# A nanobody against the polar and aromatic surface of CutA

This site on the divalent-cation tolerance protein CutA, from a Thorarchaeota archaeon, posed a problem of mixed chemistry. Acidic side chains and exposed backbone lay beside aromatic rings, so a binder had to cover nonpolar surface while replacing the hydrogen bonds that polar groups would otherwise make to water. All structures and outcomes here were computed, and none was measured.

Target sequence: MKEYIIAITTCPEAESYKLAQILVDTKVCACVNIIPSVKSVYNWKGDIITDSEAILFIKTEARFEEMLKSVITKNHSYELPEFIVLKIESGSKDYLEWISANLLMPSS

Starting nanobody: QVQLVESGGGVVQTGDSLMLSCTVSGHISSINAMGWFRQTPRKQREFVAAIFGRNDLEIYGNSVKGRFTVSRDNAKNMVYLRMNSLKPEDTAVYFCAVKENPRGSVTSPERYDYWGQGTQVTVSS

Modelled complex:
């Protein structure tokens, strides 16, 4: 059975559309949802930092995980872009097949 | 104490090439970005180029893409900016900078921790 994933990265909101277009254009993923207006809170050198960002929800097959990470790294403006993967437990058959049909190397 | 010193600025003619150098002294994180910014008297600092990450990824501002090349020597803690096909619009004070926080865009000047004092580049017609 094919395994489907959501990969998650964050970026500045102003860069989110261009990064999403690159990802979809390379066909390492089928779809990117852009979630704007995200507050990211973290510690840096003892201070609590609050950043405004967008989250990209990236839908693809598990076999593309490493290629997707590479494309993100090469096109991202952070030194250490977030890259986290969630397994899709289930989904509608037709939607998951649509994901597979829109990838660089469709699985049979 | 981290210090950045730019060199290589000067007066050149339209169409000329120039190479800027920046020496970084002091201790910095092995994960970092090194960037070049420029400023004219009436404008905010403009992003020019950055080199970052383990594989020396490069990003360029739209006004310099295809004409400028950023590079660095991590063993010597030096960063370079080769400027080709210079135009009068490239006239500015050029600053090098270092960013240690791995989050935040390398194109955002407010994300940079250490700054040089700048070197003047003047391009005559």
């Amino acid at each position: 059975m094919k395994e489907y994933i959501i990969a998650i990265t964050t970026c500045p909101e102003a860069e989110s559309y261009k990064l999403a277009q690159i990802l979809v254009d390379t066909k390492v993923c089928a779809c990117v949802n852009i979630i704007p207006s995200v507050k990211s809170v973290y510690n840096w050198k003892g201070d609590i930092i609050t950043d405004s960002e967008a989250i990209l929800f990236i839908k693809t097959e598990a076999r593309f995980e490493e290629m997707l990470k590479s494309v993100i790294t090469k096109n991202h403006s952070y030194e250490l872009p977030e890259f986290i993967v969630l397994k899709i437990e289930s989904g509608s058959k037709d939607y998951l097949e649509w994901i597979s049909a829109n990838l660089l190397m469709p699985s049979s | 104490q981290v210090q950045l010193v730019e060199s290589g600025g000067g007066v050149v003619q339209t169409g000329d090439s120039l190479m800027l150098s920046c020496t970084v002294s002091g201790h910095i994180s092995s994960i970092n970005a090194m960037g070049w910014f420029r400023q004219t008297p009436r404008k905010q600092r403009e992003f020019v180029a950055a080199i970052f990450g383990r594989n020396d990824l490069e990003i360029y501002g739209n006004s310099v893409k295809g004409r400028f090349t950023v590079s660095r020597d991590n063993a010597k803690n030096m960063v370079y900016l080769r400027m080709n096909s210079l135009k009068p619009e490239d006239t500015a004070v050029y600053f090098c900078a270092v960013k240690e926080n791995p989050r935040g865009s390398v194109t955002s000047p407010e994300r940079y921790d250490y700054w040089g004092q700048g070197t003047q580049v003047t391009v005559s017609s």

Numbering runs sequentially along each chain, not by an antibody scheme. At the start, the nanobody's CDR3 reached the target's strand residues Y42, W44, D51 and E53 and, with CDR1 and CDR2, met the target loop running from H76 to L80. Each step was compared with the reference, the best design up to that point.

## The target's helices and aromatic patch

The first step, T to L at position 107 in CDR3, was predicted to strengthen binding. Threonine had only grazed target E15, while leucine brushed both E15 and S77, and binder P102 gained packing on target E79. The longer side chain may have covered the rim better, though such light contacts explained little. L107 entered the reference.

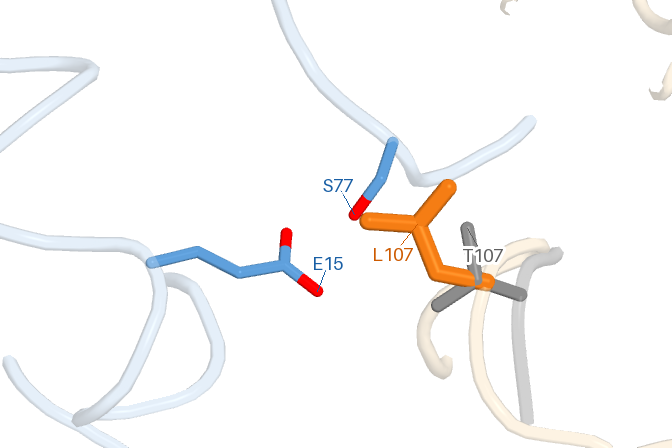
T to L at position 107 near target E15 and S77, with the old side chain gray, the new one orange and target residues blue. Throughout, dashed lines are the polar contacts of just the one model drawn; the description keeps to bonds found in a majority of the models.

Changing N to L at position 101 in CDR3 greatly weakened predicted binding. Asparagine had hydrogen-bonded to target Y42 and rested against W44. Leucine is similar in size but cannot make that bond, and no reliable complex emerged. N101 stayed.

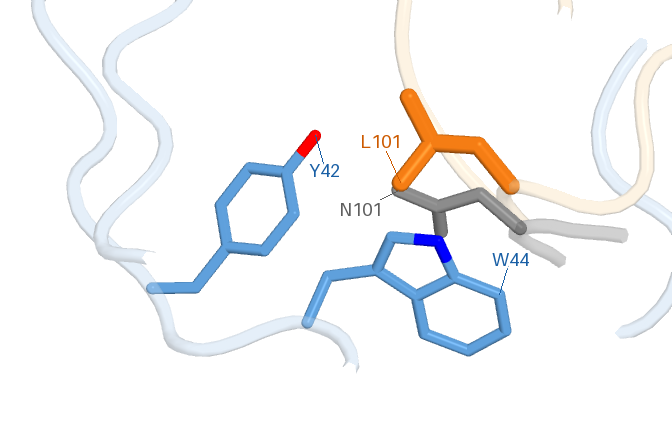
N to L at position 101, with target Y42 and W44.

With L to R at position 57 in CDR2, binding was predicted to strengthen. Leucine had simply leaned on target T73. Arginine hydrogen-bonded to the backbone of target T73, K74 and H76 and lay against K74. A helix ends there, and its free carbonyls would plausibly suit a positively charged donor. Binder I59 lost contact with target S77, but the backbone of binder G53 and R54 gained hydrogen bonds to target E79. R57 was carried forward.

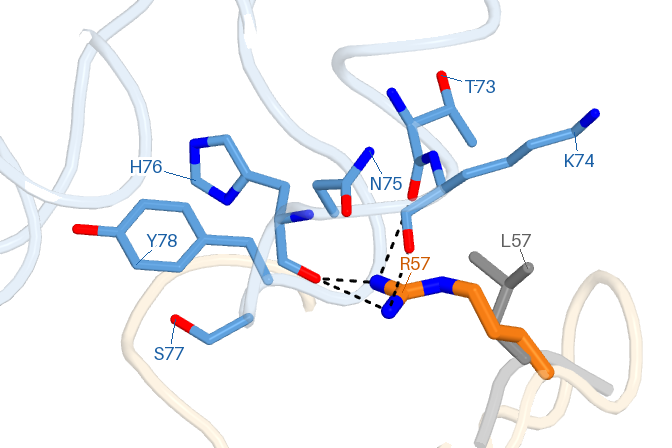
L to R at position 57, with target residues T73 through Y78.

## The middle of CDR3

The next step, V in place of N at position 101, was predicted to weaken binding sharply. Valine touched target Y42 and W44 but offered no hydrogen bond, and the CDR2 backbone lost its bonds to target E79. New contacts, including a salt bridge from binder K99 to E79, apparently did not compensate. The change was dropped.

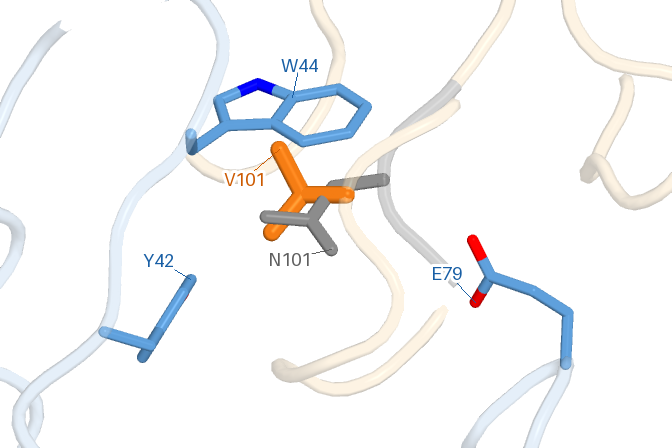
N to V at position 101, with target Y42, W44 and E79.

Predicted binding also weakened with R to V at position 103, and the reference stood. Arginine had lain along target Y42 and formed a salt bridge with E53. Valine kept only the contact with the ring, suggesting that the charged tip mattered.

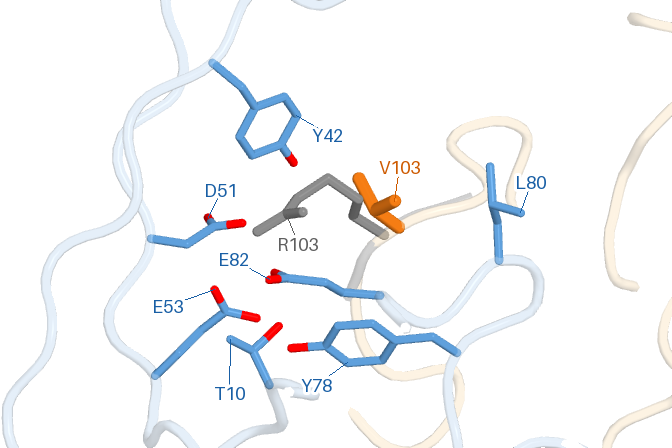
R to V at position 103, with target residues including Y42 and E53.

For S to N at position 105, the prediction was much weaker binding. Serine's hydroxyl had bonded to target E15 and S77. Asparagine is polar too, yet no dependable pose was found, perhaps because the amide needed more room. Serine was retained.

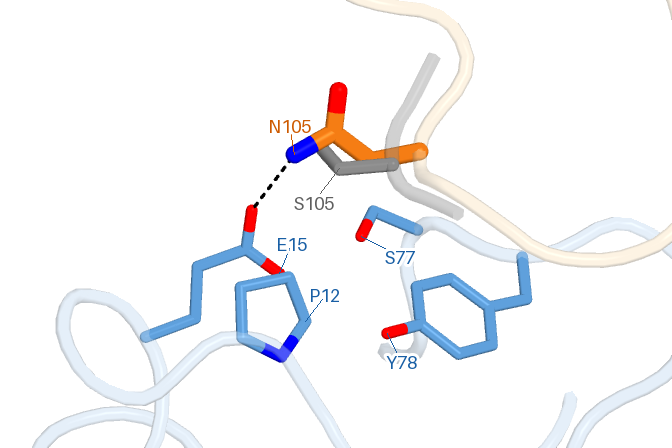
S to N at position 105, with target P12, E15, S77 and Y78.

## CDR2 and CDR3 along the target loop

Changing G to V at position 53 in CDR2 was predicted to weaken binding severely. Glycine's backbone had bonded to target E79. Valine made no lasting contact, and binder R54 lost its backbone bond as well, although CDR1 picked up contacts with target K45 and E79. A branched side chain probably crowded the loop or distorted its turn, and G53 stayed.

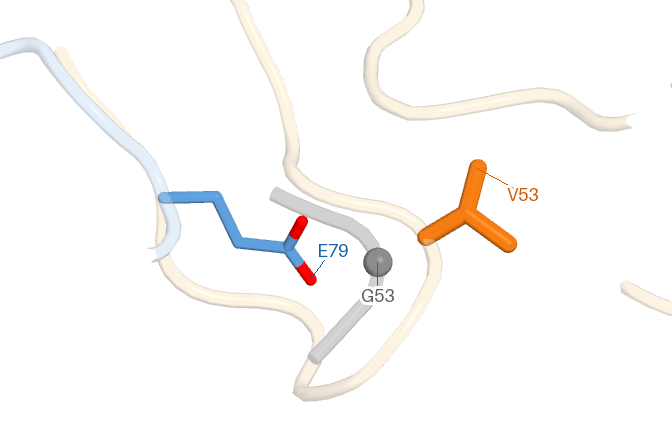
G to V at position 53, with target E79.

A large predicted weakening followed S to R at position 105, which was discarded. Arginine might in principle have paired with target E15, but the model could not place the binder with confidence. As with asparagine, bulk was the likely obstacle where serine had fitted between target E15 and S77.

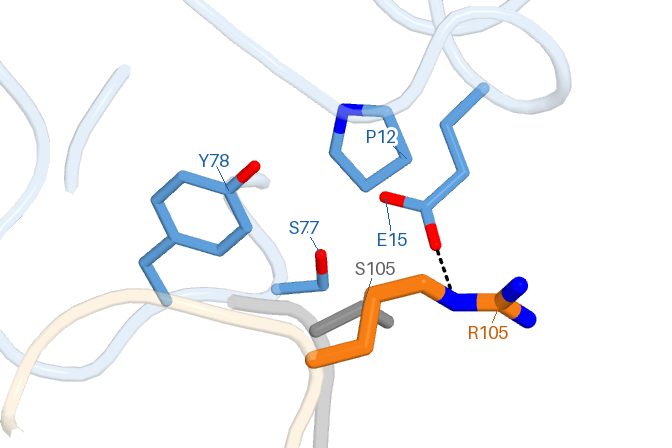
S to R at position 105, with target P12, E15, S77 and Y78.

The step from F to Y at position 52 in CDR2 was predicted to weaken binding. Tyrosine kept phenylalanine's packing on target S77, Y78 and E79 and added a hydrogen bond to the H76 backbone. However, binder R57 lost its own bond to H76, and binder G53 and R54 lost theirs to E79. The hydroxyl seemed to compete with its neighbors, and F52 remained.

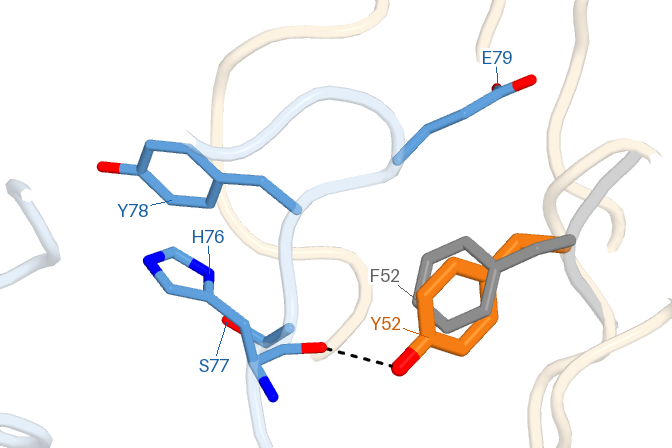
F to Y at position 52, with target H76 through E79.

N to L at position 101 returned, now on the reference containing R57, and again greatly weakened predicted binding. This time leucine was modelled against target Y42 and W44, without asparagine's hydrogen bond. As with valine, binder K99 paired with target E79 while the CDR2 backbone let go. The reference was unchanged.

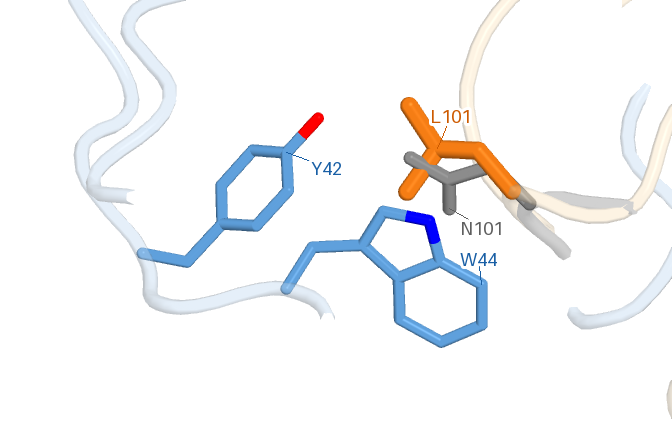
N to L at position 101, beside target Y42 and W44.

Binding was likewise predicted to be far weaker with N to I at position 101, so asparagine stayed. Isoleucine met the same target rings and brought the same exchange at target E79. The shared result for these differently shaped hydrophobic residues suggested that the amide's bond to target Y42 helped seat the whole interface.

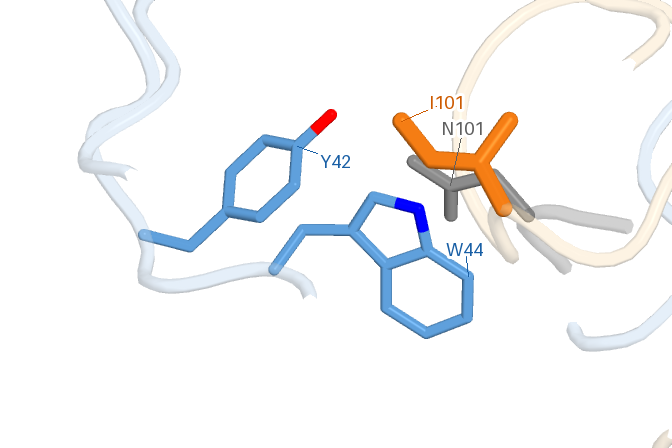
N to I at position 101, with target Y42 and W44.

## Around target E79 and E15

One step combined N to S at position 32 in CDR1 with S to L at position 108 and R to K at position 111 in CDR3, and it was predicted to strengthen binding. Serine hydrogen-bonded to target E79, which asparagine had hardly reached. L108 made light contact with target P12 and E15, where serine had made none consistently, and K111 preserved the salt bridge to target D51. Binder R54 gained a salt bridge to E79 and binder S29 bonded to target K45, while binder G53 lost its bond to E79. This step alone could not apportion the credit, and all three changes joined the reference.

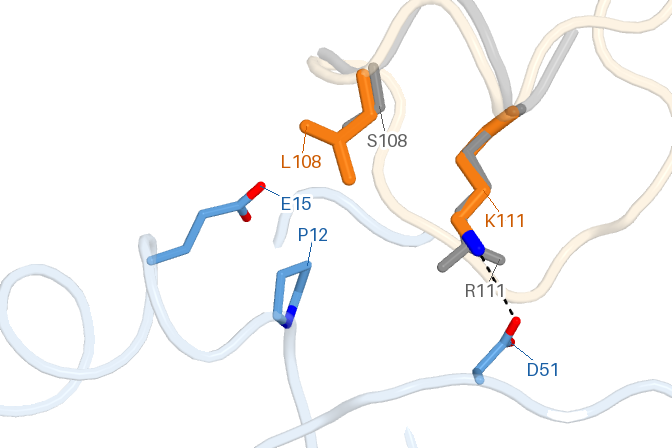
R to K at position 111 and S to L at position 108, with target P12, E15 and D51.

F to P at position 52 was predicted to weaken binding heavily and was not kept. Phenylalanine had spanned target S77 to E79, whereas proline scarcely reached E79, and binder S32 lost its hydrogen bond. Losing the broad ring probably mattered, and proline may also have strained the backbone.

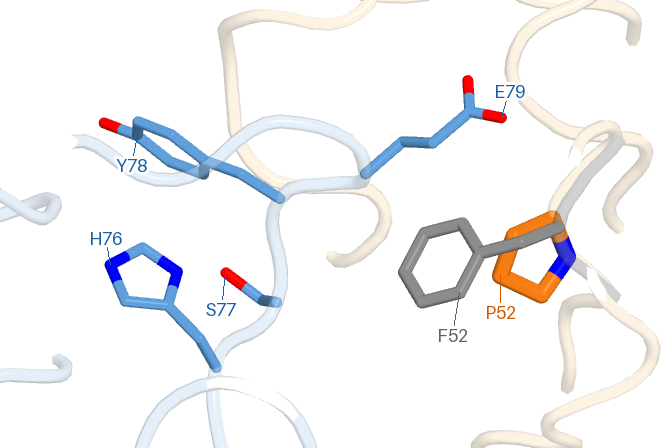
F to P at position 52, with target H76 through E79.

With S to H at position 105, predicted binding became much weaker. Histidine still bonded to target E15 and touched P12 and S77, but it lost the hydrogen bond to S77 and the packing on Y78. Binder L107 also came away from E15. This again suggested a space sized for serine, which was kept.

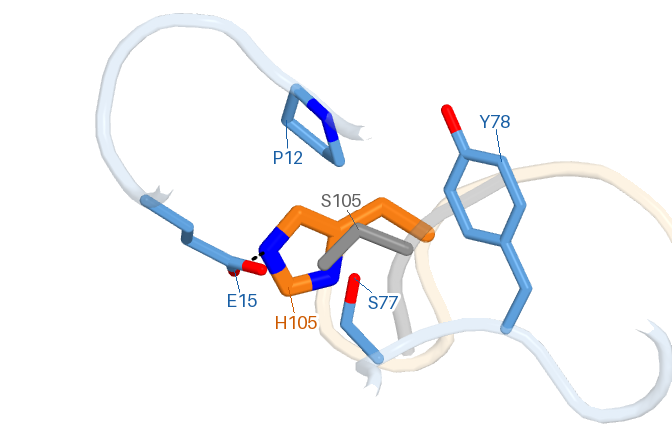
S to H at position 105, with target P12, E15, S77 and Y78.

Reverting S to N at position 32 was predicted to weaken binding. Asparagine touched target E79 without bonding to it, and binder R54 lost its backbone bond, packing and salt bridge there. This isolated a contribution from S32, which stayed. Its small size may have let CDR2 close around the glutamate.

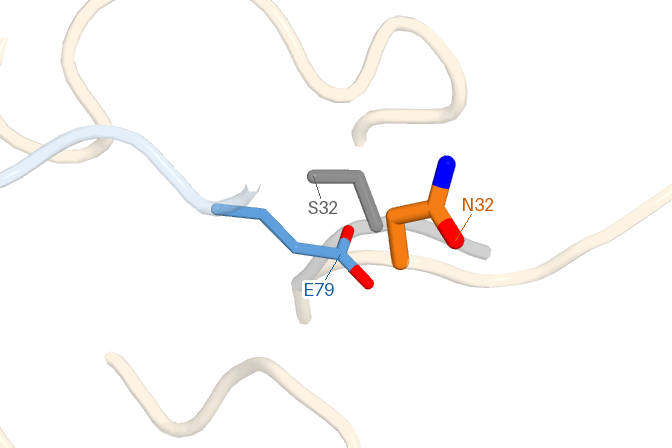
S to N at position 32, with target E79.

Changing R to S at position 54 in CDR2 left predicted binding essentially unchanged, and the reference kept arginine. Serine retained the backbone bond and packing on target E79 and replaced the salt bridge with a hydrogen bond, while binder S32 lost its own bond. Neither lost contact therefore looked essential, provided E79 had other donors.

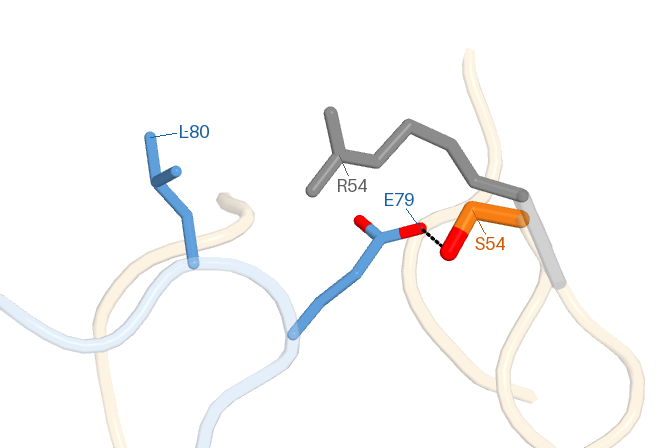
R to S at position 54, with target E79 and L80.

## CDR3 across the target's strands

Together, E to L at position 100, G to D at position 104 and V to R at position 106 were predicted to weaken binding drastically. Binder E100 had paired with target K45, G104 had skimmed target S77 and Y78, and V106 had bonded backbone to backbone with S77. No credible pose remained to show which change was responsible, and all were dropped.

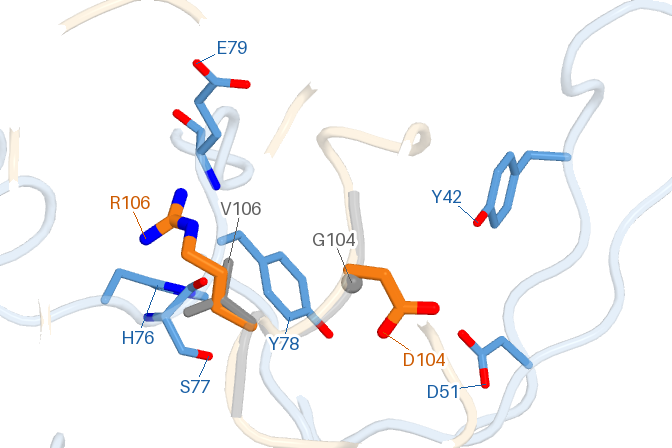
V to R at position 106 and G to D at position 104, with target Y42, D51 and H76 through E79.

Weaker binding was predicted for the combination of R to Y at position 103, L to N at position 107 and K to N at position 111. Y103 packed on target Y42 and L80, and N107 traded packing for a hydrogen bond to target E15, but the salt bridges to target E53 and D51 both disappeared. Losing charge pairing was a plausible cause, though no change was isolated. The reference stood.

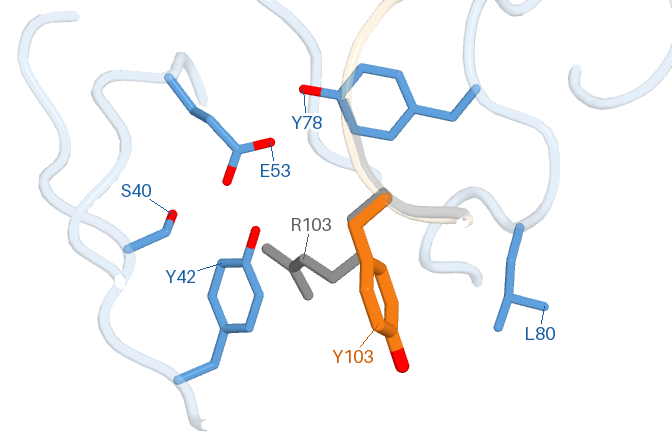
R to Y at position 103, with target S40, Y42, E53, Y78 and L80.

Combining F to K at position 52, P to K at position 102 and R to W at position 103 greatly weakened predicted binding. K52 exchanged ring packing for bonds to the target's H76 and Y78 backbone. K102 kept proline's backbone pairing with target E79 and L80 but left W44. W103 covered target Y42, W44 and L80 and bonded to the L80 backbone, at the cost of the E53 salt bridge. Binder S32, R54 and R57 also lost polar contacts. Blame could not be divided, and none of the changes was kept.

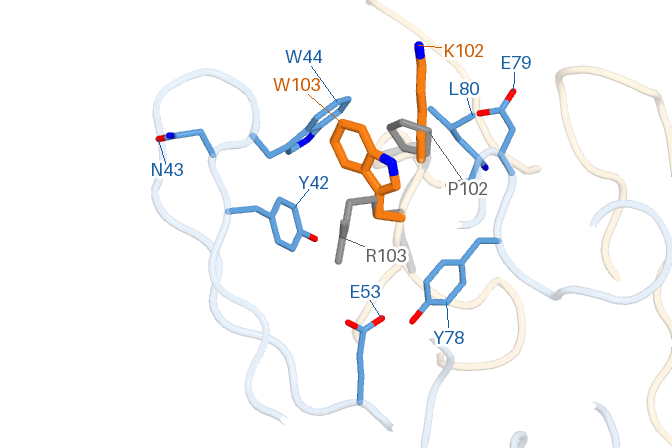
R to W at position 103 and P to K at position 102, with target residues including Y42, W44, E53, E79 and L80.

## The whole interface

The best design carried S32, R57, L107, L108 and K111. It was predicted to bind far more strongly than the starting nanobody, with a confidently modelled interface.

Final sequence: QVQLVESGGGVVQTGDSLMLSCTVSGHISSISAMGWFRQTPRKQREFVAAIFGRNDREIYGNSVKGRFTVSRDNAKNMVYLRMNSLKPEDTAVYFCAVKENPRGSVLLPEKYDYWGQGTQVTVSS

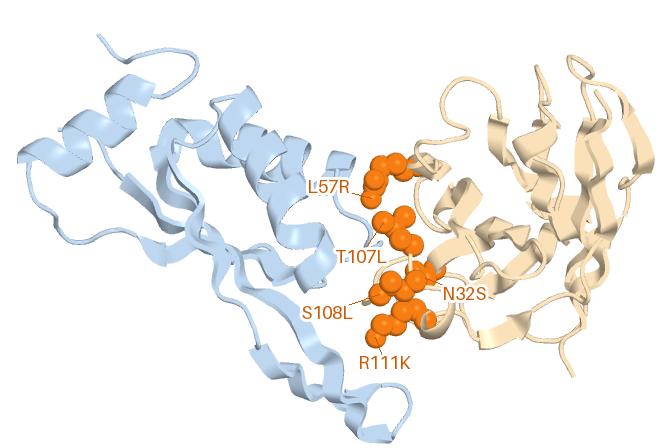
The final complex, with the target pale blue, the binder pale orange and side chains that differ from the start as orange spheres.

## What CutA asks of a binder

The predictions favored a binder that followed the target's H76 to L80 loop, with binder P102 and V106 pairing backbone to backbone and F52 lying across it. They favored hydrogen-bond donors around target E79, with serine at binder position 32, glycine at 53 and either arginine or serine at 54. Arginine suited position 57, facing the target helix end, and leucine suited position 107 at the rim.

In CDR3, the preferred side chains were an amide at 101 for target Y42, a small hydroxyl at 105 for target E15 and S77, and arginine at 103 for target E53. Salt bridges from binder positions 100 and 111 to target K45 and D51 persisted in the best design, although their separate worth was untested.

The predictions argued against aliphatic replacements at 101, larger side chains at 53 or 105, uncharged residues at 103, and either adding a hydroxyl to the ring at 52 or removing that ring. Even beside the target's aromatic residues, they did not favor trading a well-placed polar contact for hydrophobic packing.